# Fitting a nanobody to a lysine-lined, greasy strand face

The difficulty with this site is that it asks for two kinds of chemistry at once. One part of the target's surface is a run of lysines, which carry positive charge and like water. Right beside it is a hydrophobic patch that would rather be covered. A binder has to answer the charge without dragging charge onto the grease, and do both with three short loops.

The target is a DUF1573 domain-containing protein from a Calditrichota bacterium, and the binder is a nanobody of 119 residues. Nobody has made or tested any of the binders described here; structures and binding effects alike are computed predictions.

Target: MRYLLLVMITFWGFSSSLLAQQIQFLHPKVLDMGEVLQGNVIEGEIKFVNTGDGVVEIEKIKPSCGCTTVPPGKMNYASGDTAVIPFKINTKSFQGIIRKSIKITFKNVEPKSELIIIQANVLTEVKVAPRFLNFQSVPFNPDTTFTQFLEIENTSKKPVNITKIYTKSPYLKIIPTTATIPPGKSQLIRVELNPAQPGRLNNTIKIETDHPTQKQFTIPVFIFVQQKKS

Starting binder: QVQLAETGGGLVQPGGARTLSCAASESLSGIVLMGWYRQAPGKPRELVAEIDNDDDTNYGDSLKGRFTISRDNAANTVNLQMNNLAPEDTALYYCNAYVVRRNRLYDYWGQGTQVTVSS

Co-folded model of the target and the binder:
């Protein structure tokens, strides 16, 4: 009996498996933020409790991309403490289903790393197509124009006002520069190039809207005007 | 379910190079994070490199520059290019993948492939 108790205590005292269960997350490892309008910042919190007897030590917290930020914070949590790790995700560059990860690496917990996924469906209600304009190599001629179109689509249930469409280029003309787009409708934008200077004349078109989260669009315009014939 | 198969291990001379490949049984677009871990005898398992579904990468300490992880969606593989290998790189190399399905996170591990750098 004494020998079996000593063996049982020895096995219990060498229980590395107890270290592997010293934390408990207070949420699923996939945090589903639902539908989010593009341009909103997703904000949330990772939460876990130190359920062990020792101090939980975080070595590092690594988000998967620059779009995700985790501010510096507390890295050590006493027995019974709750860790609260806030995060923000910029959605400006995404549409559709996104999954971004945050990896928490511990010094003294098994498993050494835990992965939390933040999932969302990033919705767009204003769409501009194409994403860029390309005026192929065009001849120098100040007396003519070349034309391409942008289409601005409103897929929302409310009217969208295009408050300003502009460029810094003196060689581009934009028609119209304002519009009101009814729900489910589109607006064509005429872009005219006057090839009055040889060379590369790349620029951008900026589109401003009153949509609450899709307020600005930038459309690259690639331009090459052939040299003058002598 | 996702199954992972590692290839490319073996014996290599110091200063040499080797490419490990990990084939996944399903499309890589459904996987949120894939990577390589290694474990040398008597040492804990450590991160070597990982790549997410946006092709952002993360490397173990002091391995960036020598080791490069990449994804090949056409071949349905994740590859680890290892350059300037040293005896310290001798380890069992494991492929790992994280998959989200129906709002649950699953992780999968390969059987491992041995890389041995002779000295």
């Amino acid at each position: 009996m004494r020998y079996l108790l000593l063996v049982m205590i020895t096995f219990w005292g060498f229980s590395s498996s107890l270290l592997a269960q010293q934390i408990q997350f207070l949420h699923p490892k996939v945090l589903d933020m639902g539908e989010v309008l593009q341009g909103n910042v997703i904000e949330g919190e990772i939460k876990f409790v130190n359920t062990g007897d020792g101090v939980v030590e975080i070595e590092k917290i690594k988000p998967s991309c620059g779009c995700t930020t985790v501010p510096p914070g507390k890295m050590n949590y006493a027995s019974g403490d709750t860790a609260v790790i806030p995060f923000k995700i910029n959605t400006k560059s995404f549409q559709g289903i996104i999954r971004k990860s945050i990896k928490i690496t511990f010094k003294n917990v098994e498993p050494k790393s835990e992965l939390i996924i933040i999932q969302a469906n990033v919705l767009t209600e204003v769409k501009v197509a194409p994403r860029f304009l390309n005026f192929q190599s065009v001849p120098f001629n100040p007396d003519t124009t070349f034309t391409q179109f942008l289409e601005i689509e409103n897929t929302s249930k409310k009217p969208v006002n295009i408050t300003k469409i502009y460029t810094k280029s003196p060689y581009l003309k934009i028609i119209p520069t304002t519009a009101t787009i009814p729900p489910g409708k589109s607006q064509l934008i005429r872009v005219e190039l006057n090839p009055a200077q040889p060379g590369r004349l790349n620029n951008t078109i900026k589109i401003e809207t009153d949509h609450p989260t899709q307020k600005q669009f930038t459309i690259p315009v690639f331009i090459f005007v052939q040299q003058k014939k002598s | 379910q996702v199954q992972l198969a590692e290839t490319g291990g073996g014996l290599v001379q110091p200063g040499g190079a080797r490419t490990l490949s990990c084939a996944a049984s399903e499309s890589l677009s459904g996987i949120v994070l894939m990577g390589w871990y290694r474990q040398a005898p008597g040492k804990p398992r450590e991160l070597v490199a990982e790549i997410d579904n946006d092709d952002d990468t993360n490397y173990g300490d002091s391995l960036k520059g020598r080791f490069t992880i990449s994804r090949d969606n056409a071949a349905n593989t994740v590859n680890l290019q290892m350059n300037n290998l040293a005896p310290e790189d001798t380890a069992l190399y494991y492929c790992n993948a994280y998959v989200v399905r129906r709002n649950r996170l699953y992780d999968y591990w390969g059987q491992g492939t041995q890389v041995t750098v002779s000295s």

Numbering simply counts along each chain as shown, so it won't match the usual antibody schemes.

In the starting model, the binder's CDR1 and CDR3 cover the target's hydrophobic patch: Val32 and Val100 sit on Arg99 and Ile117, while Leu33, Tyr98 and Leu105 reach Leu115. CDR2 faces the lysines, with Glu50 paired to the target's Lys103 and Asp54 to its Lys100. Each round below changes the incumbent, meaning the best design so far.

## CDR1 and the base of CDR2

Round 1 swaps Leu33Ile/Glu50Ala into the starting design. The modelled interaction gets much weaker, and the start stays the incumbent. Before the swaps, the binder's Leu33 packs against the target's Leu115, and Glu50 both touches Lys103 and forms a salt bridge with it. The variant has no dependable predicted pose, so its new contacts can't be read. Alanine has no charge to offer a lysine, which probably hurts, but the two swaps are never separated here.

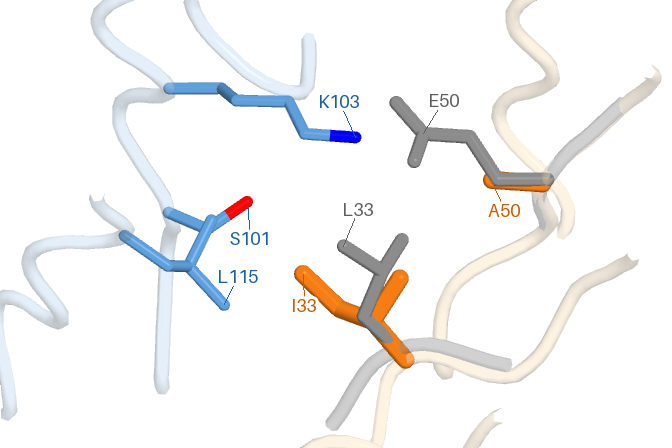
Leu33Ile/Glu50Ala laid onto the starting pose, with old side chains gray, new ones orange, and the target's Ser101, Lys103 and Leu115 blue. The close-ups each come from a single predicted structure, whose polar contacts are dashed; the description keeps to bonds found in a majority of the models.

## CDR2 along the lysine strand

Round 2 takes the same starting design and applies Asp56Pro/Asn58Asp/Asp107Glu. The result is a predicted gain, and this triple variant becomes the incumbent. At 58, asparagine only rests on the target's Lys62; aspartate keeps that contact and adds a salt bridge with Lys60. At 56, the contact moves from the target's Cys65 to Ser64 as proline replaces aspartate. Position 107, in CDR3, has no steady target contact either way. The binder's unchanged Asp52 also picks up a hydrogen bond to Ser101. A new negative charge among lysines is the likeliest help, though the three swaps arrive together.

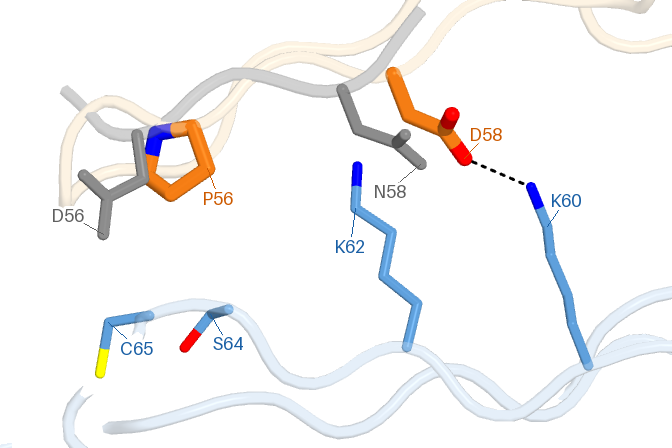
Asn58Asp and Asp56Pro in CDR2, beside the target's Lys60, Lys62, Ser64 and Cys65.

Round 3 tries Glu50Asn/Asp58Tyr. This costs a great deal in the prediction, and the incumbent stands. The residues being replaced are the binder's two acids facing Lys103 and Lys60, and neither asparagine nor tyrosine carries a negative charge. The model finds no reliable placement for the variant, so the loss of those salt bridges is a reasonable suspect rather than an observed cause, and the blame can't be divided between the two positions.

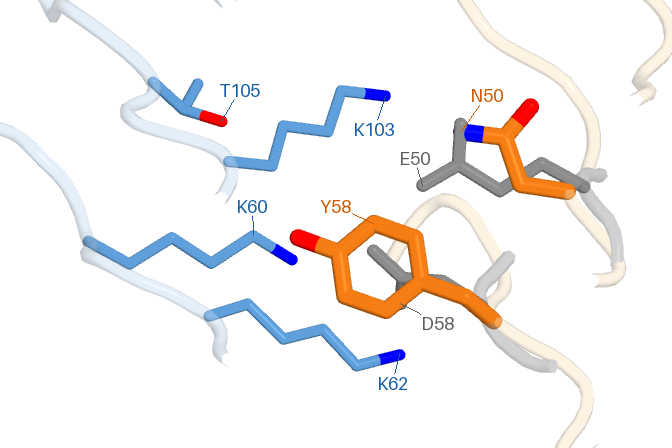
Glu50Asn/Asp58Tyr laid onto the earlier design's pose, near the target's Lys60, Lys62, Lys103 and Thr105.

## CDR3 over the hydrophobic patch

Round 4 combines Thr57Glu/Tyr98His/Val100Ile. A large predicted loss follows, and nothing is carried forward. In the incumbent, Thr57 makes only a glancing contact with the target's Lys62, Tyr98 packs on Leu115, and Val100 nestles against Val30, Arg99 and Ile117. With the variant's pose uncertain, the contacts can't say which swap matters. One possibility is that isoleucine, slightly bulkier than valine, crowds a snug spot at 100.

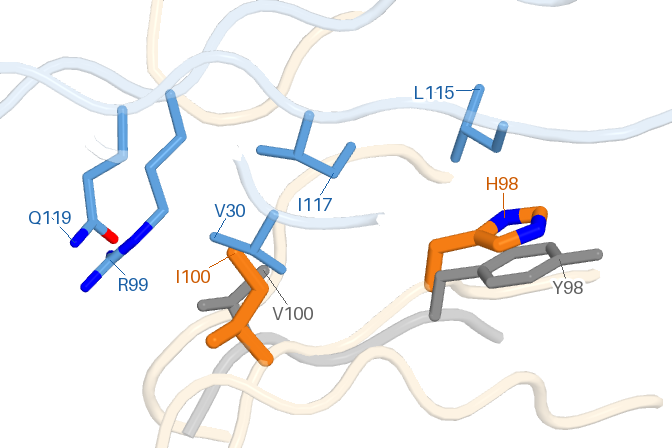
Val100Ile and Tyr98His, with the target's Val30, Arg99, Leu115, Ile117 and Gln119.

Round 5 tests Tyr98His by itself. The modelled interaction is essentially unchanged, so the incumbent keeps its place. His98 still packs on the target's Leu115, though the binder's Tyr37 loses its hydrogen bond to Lys103. Histidine is also a flat aromatic ring, which may be why it can stand in. This makes His98 alone an unlikely culprit for round 4; Glu57, Ile100 or the combination remain suspects.

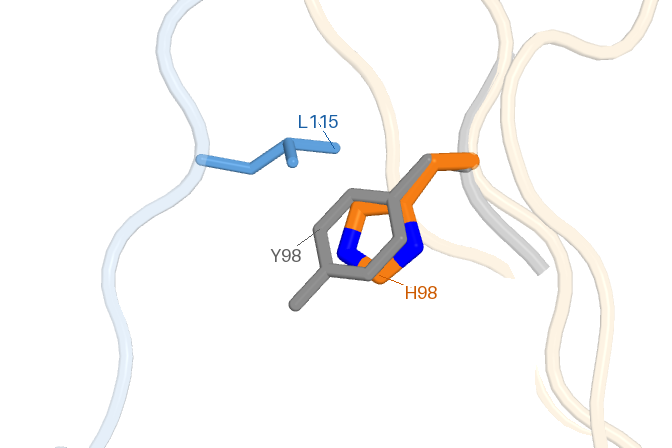
Tyr98His facing the target's Leu115.

Round 6 brings in Val32Pro/Thr57Ser/Arg104Gly. The prediction drops sharply, and the incumbent is untouched. Val32 is the one with real contacts to lose, on the target's Arg99 and Ile117; Thr57 and Arg104 only graze Lys62 and Val30. No trustworthy pose emerges for the variant. Proline restricts the backbone, so it may reshape CDR1, but the round doesn't isolate it.

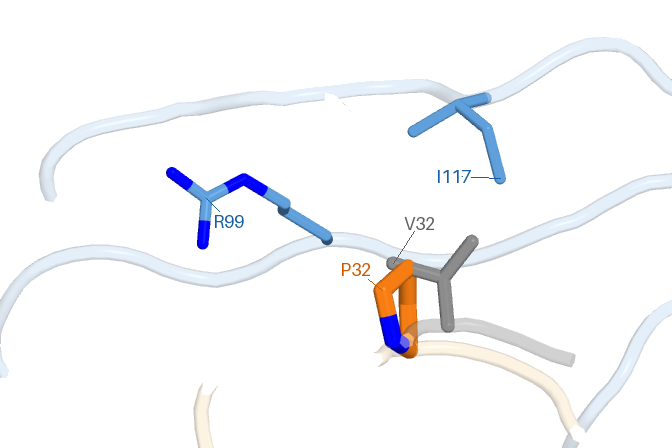
Val32Pro in CDR1, next to the target's Arg99 and Ile117.

## CDR2 beside the serines

Round 7 is a single swap, Asp52Asn. It makes no real difference to the predicted interaction, and the incumbent stays. Aspartate at 52 touches the target's Ser64 and hydrogen-bonds to Ser101; asparagine keeps the first contact but not the second, and the binder's Pro56 also lets go of Ser64. The lost contacts alone would suggest some harm, so they don't fully explain the tie. Perhaps removing a negative charge from an acid-rich loop offsets them.

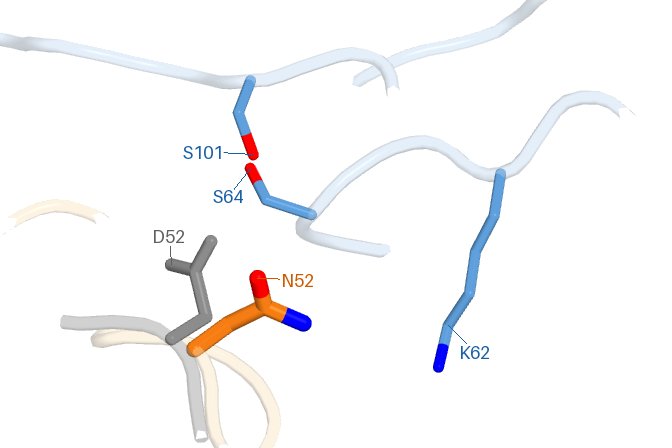
Asp52Asn, with the target's Lys62, Ser64 and Ser101.

## The far end of CDR3

Round 8 makes the pair Asn103Gly/Leu105Val. The modelled interaction becomes far weaker, and the incumbent remains. Asn103 hydrogen-bonds to the target's Asp32 and Gln119, while Leu105 packs on Lys29, Leu115 and Ile117. The variant's pose is too uncertain to interpret. Glycine has no side chain with which to replace those hydrogen bonds, a plausible reason for the fall, but the shorter valine at 105 may contribute as well.

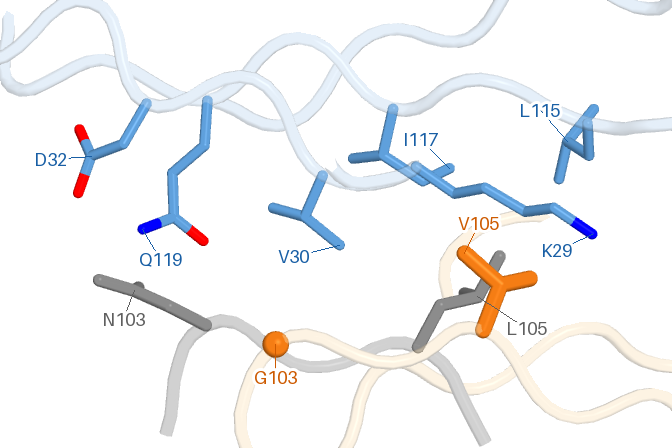
Leu105Val and Asn103Gly, near the target's Lys29, Val30, Asp32, Leu115, Ile117 and Gln119.

Round 9 changes only Leu105Met. That gives a plain predicted loss, and leucine is kept. Met105 still reaches the target's Lys29, Leu115 and Ile117, so its own contacts look the same. Elsewhere, Glu50 no longer packs on Lys103, and Pro56 comes off Ser64. Methionine is more flexible than leucine and may hold the patch less firmly, but the contact list doesn't show this directly.

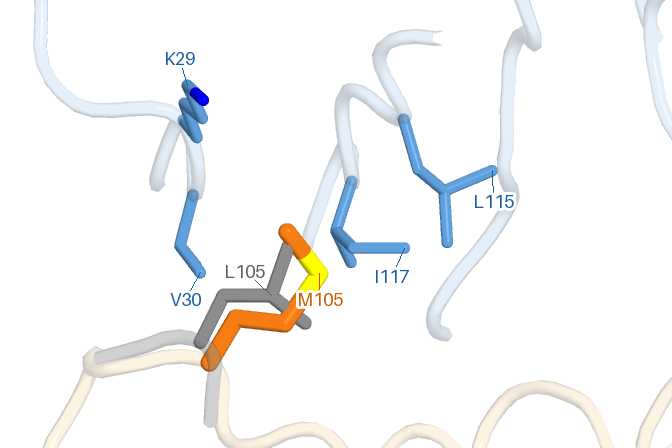
Leu105Met, with the target's Lys29, Val30, Leu115 and Ile117.

## CDR2 at positions 50 and 56

Round 10 applies Glu50Asp/Pro56Asp. Together they bring a predicted gain, and the double variant becomes the incumbent. Asp50 keeps the salt bridge to the target's Lys103 but not the packing. Asp56, a return to the starting residue, forms a salt bridge with Lys62 and still touches Ser64. The binder's Asp58 now reaches Lys103 too. Against that, Tyr37 loses its hydrogen bond to Lys103, and Asp52 its bond to Ser101. The extra charge pairing with lysines probably outweighs those losses; the share owed to each swap is unknown.

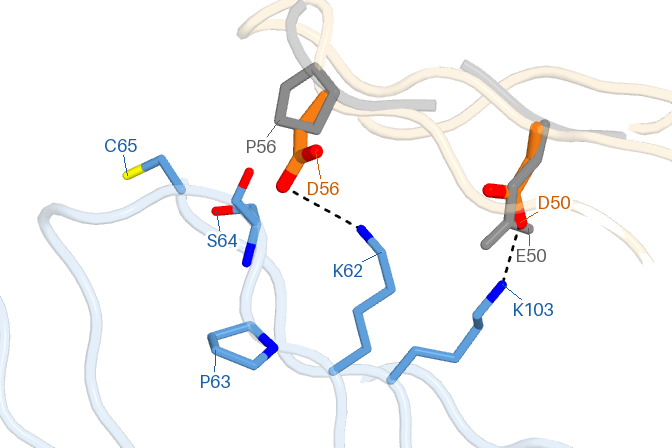
Pro56Asp and Glu50Asp, with the target's Lys62, Pro63, Ser64, Cys65 and Lys103.

## The valines at 32 and 100

Round 11 introduces Asn53Ser/Val100Asp. The prediction is far worse, so the incumbent holds. Asn53 merely brushes the target's Arg99, whereas Val100 packs on Val30, Arg99 and Ile117. The variant gives no pose worth reading. Arg99 might welcome an acid, but Val30 and Ile117 wouldn't, and placing a charge against them is a likely penalty. Ser53 can't be ruled out as a contributor.

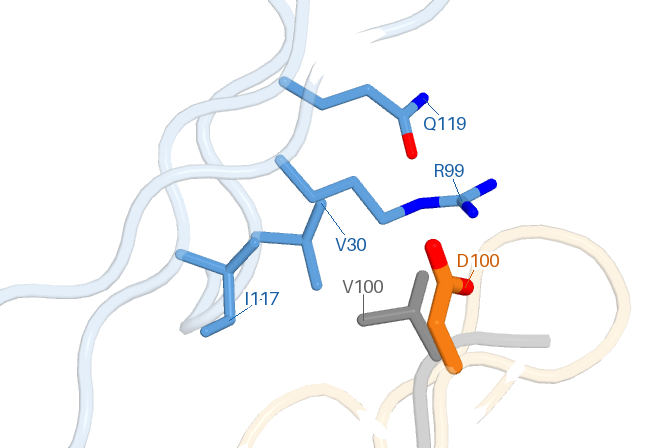
Val100Asp laid onto the earlier design's pose, near the target's Val30, Arg99, Ile117 and Gln119.

Round 12 is Val32Tyr alone. It produces a large predicted loss, and valine stays. This is a useful puzzle, because the tyrosine appears to gain contacts: it packs on the target's Arg99, Ser101, Leu115 and Ile117 and hydrogen-bonds to Ser101, including its backbone. Asp58 also pairs with Lys62. The only listed loss is Val100's packing on Val30. The contacts don't account for the size of the drop; a bulky ring disturbing its neighbors is just a guess.

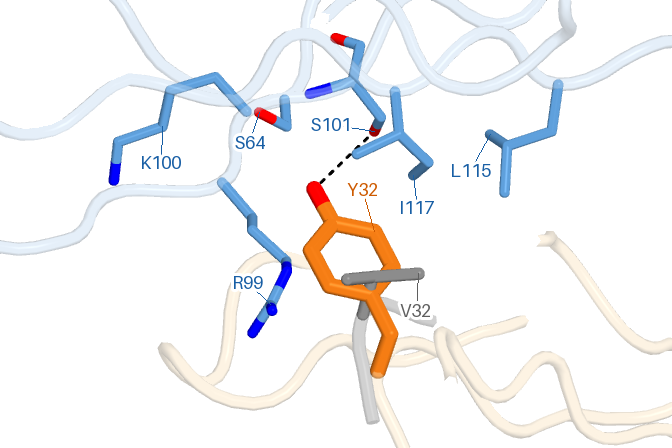
Val32Tyr, with the target's Ser64, Arg99, Lys100, Ser101, Leu115 and Ile117.

## CDR2 at positions 50 and 52

Round 13 makes the Asp52Asn swap from round 7 once more, now on the round 10 design. This time there is a predicted gain, and the variant becomes the incumbent. Asp52 here only skims the target's Ser64 and Ser101. Asn52 packs on Ser64 and its side chain hydrogen-bonds to that residue's backbone, while the binder's Asp54 adds packing on Lys100. With aspartates now at both 50 and 56, a neutral residue between them may ease repulsion within the loop, which would fit the different result in round 7.

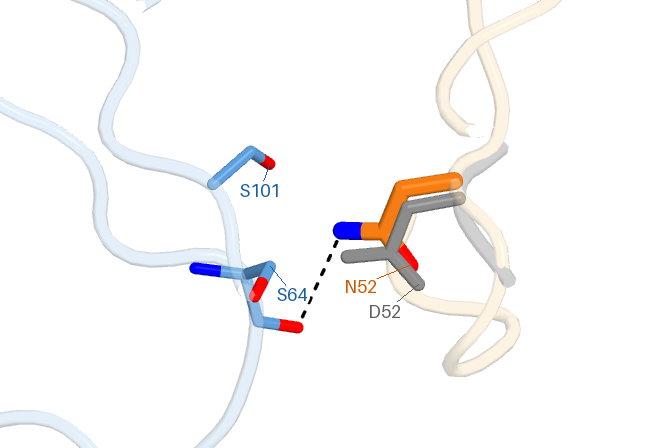
Asp52Asn beside the target's Ser64 and Ser101.

Round 14 pairs Asp50Asn/Asn52Phe. The modelled interaction weakens greatly, and the incumbent is retained. The swaps replace the acid that pairs with the target's Lys103 and the amide that hydrogen-bonds to Ser64's backbone. No clear pose is predicted afterwards. Phenylalanine's side chain can't form that hydrogen bond, and asparagine can't form the salt bridge, so either could be responsible.

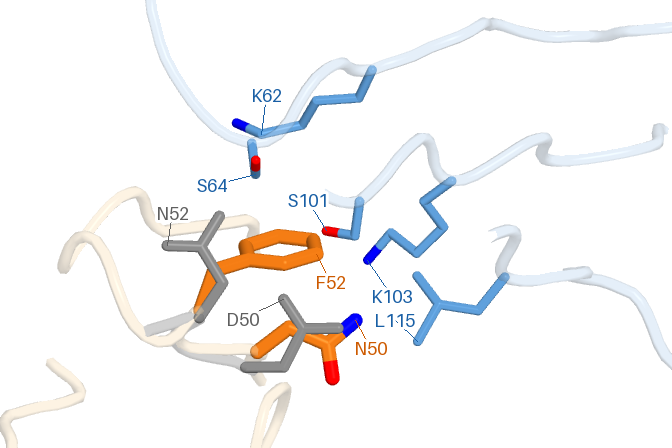
Asn52Phe/Asp50Asn laid onto the earlier design's pose, near the target's Lys62, Ser64, Ser101, Lys103 and Leu115.

## One position from each loop

Round 15 reaches across the interface with Leu33Val/Asp58Glu/Leu105Asp. A severe predicted loss results, leaving the incumbent in place. Leu33 covers the target's Leu115; Asp58 pairs with Lys60 and Lys103 and rests on Lys62; Leu105 packs on Lys29, Leu115 and Ile117. The variant's own arrangement can't be trusted. Asp105 would set a charge against a hydrophobic patch, the most obvious concern, but the trio isn't untangled.

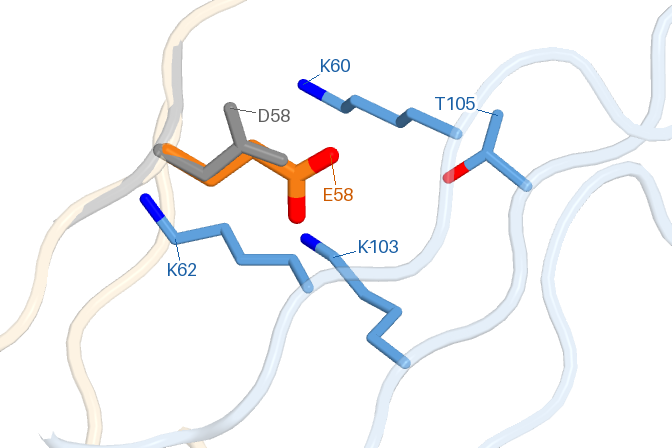
Asp58Glu laid onto the earlier design's pose, with the target's Lys60, Lys62, Lys103 and Thr105.

## The best design, and what this target wants

The overall best is the round 13 design, with a large predicted gain over the start. Its modelled interface carries moderate confidence.

Final binder: QVQLAETGGGLVQPGGARTLSCAASESLSGIVLMGWYRQAPGKPRELVADINNDDDTDYGDSLKGRFTISRDNAANTVNLQMNNLAPEDTALYYCNAYVVRRNRLYEYWGQGTQVTVSS

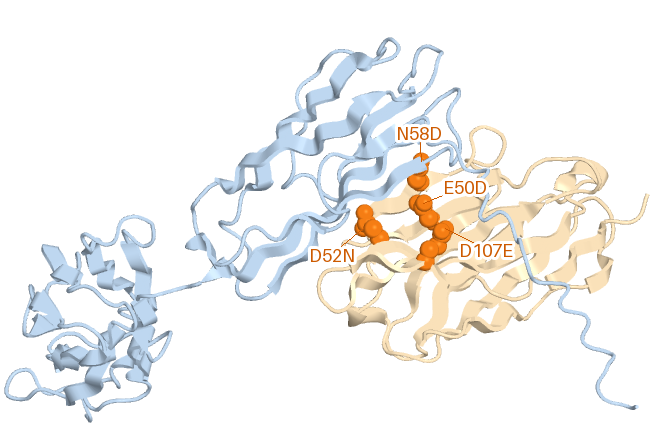
The whole final complex, target pale blue and binder pale orange, with the side chains that differ from the start as orange spheres.

For the lysines, the predictions favor short acids in CDR2. In the final model, Asp50 pairs with the target's Lys103, Asp54 with Lys100, Asp56 with Lys62, and Asp58 with Lys60 and Lys103. Every variant that removes the acid at 50 falls badly, though always alongside another swap. Position 56 is less settled, since proline and aspartate each appear in a gain. Glu58 is only tried in company, so its failure is not proven.

More acid isn't automatically better. Asn52 suits the spot by Ser64 once its neighbors are aspartates, and the binder's Asp61 sits near the target's Glu59, a like-charge pairing to avoid.

For the hydrophobic patch, the predictions favor keeping Val32, Leu33, Val100 and Leu105. The evidence is firmest for valine over tyrosine at 32 and leucine over methionine at 105, both tested alone. Position 98 wants an aromatic ring, and tyrosine or histidine will do. Asn103, hydrogen-bonded to Asp32 and Gln119, is worth keeping, though its one replacement came with a second swap. Above all, be wary of acids at 100 and 105, and don't assume that a longer contact list means a stronger predicted interaction.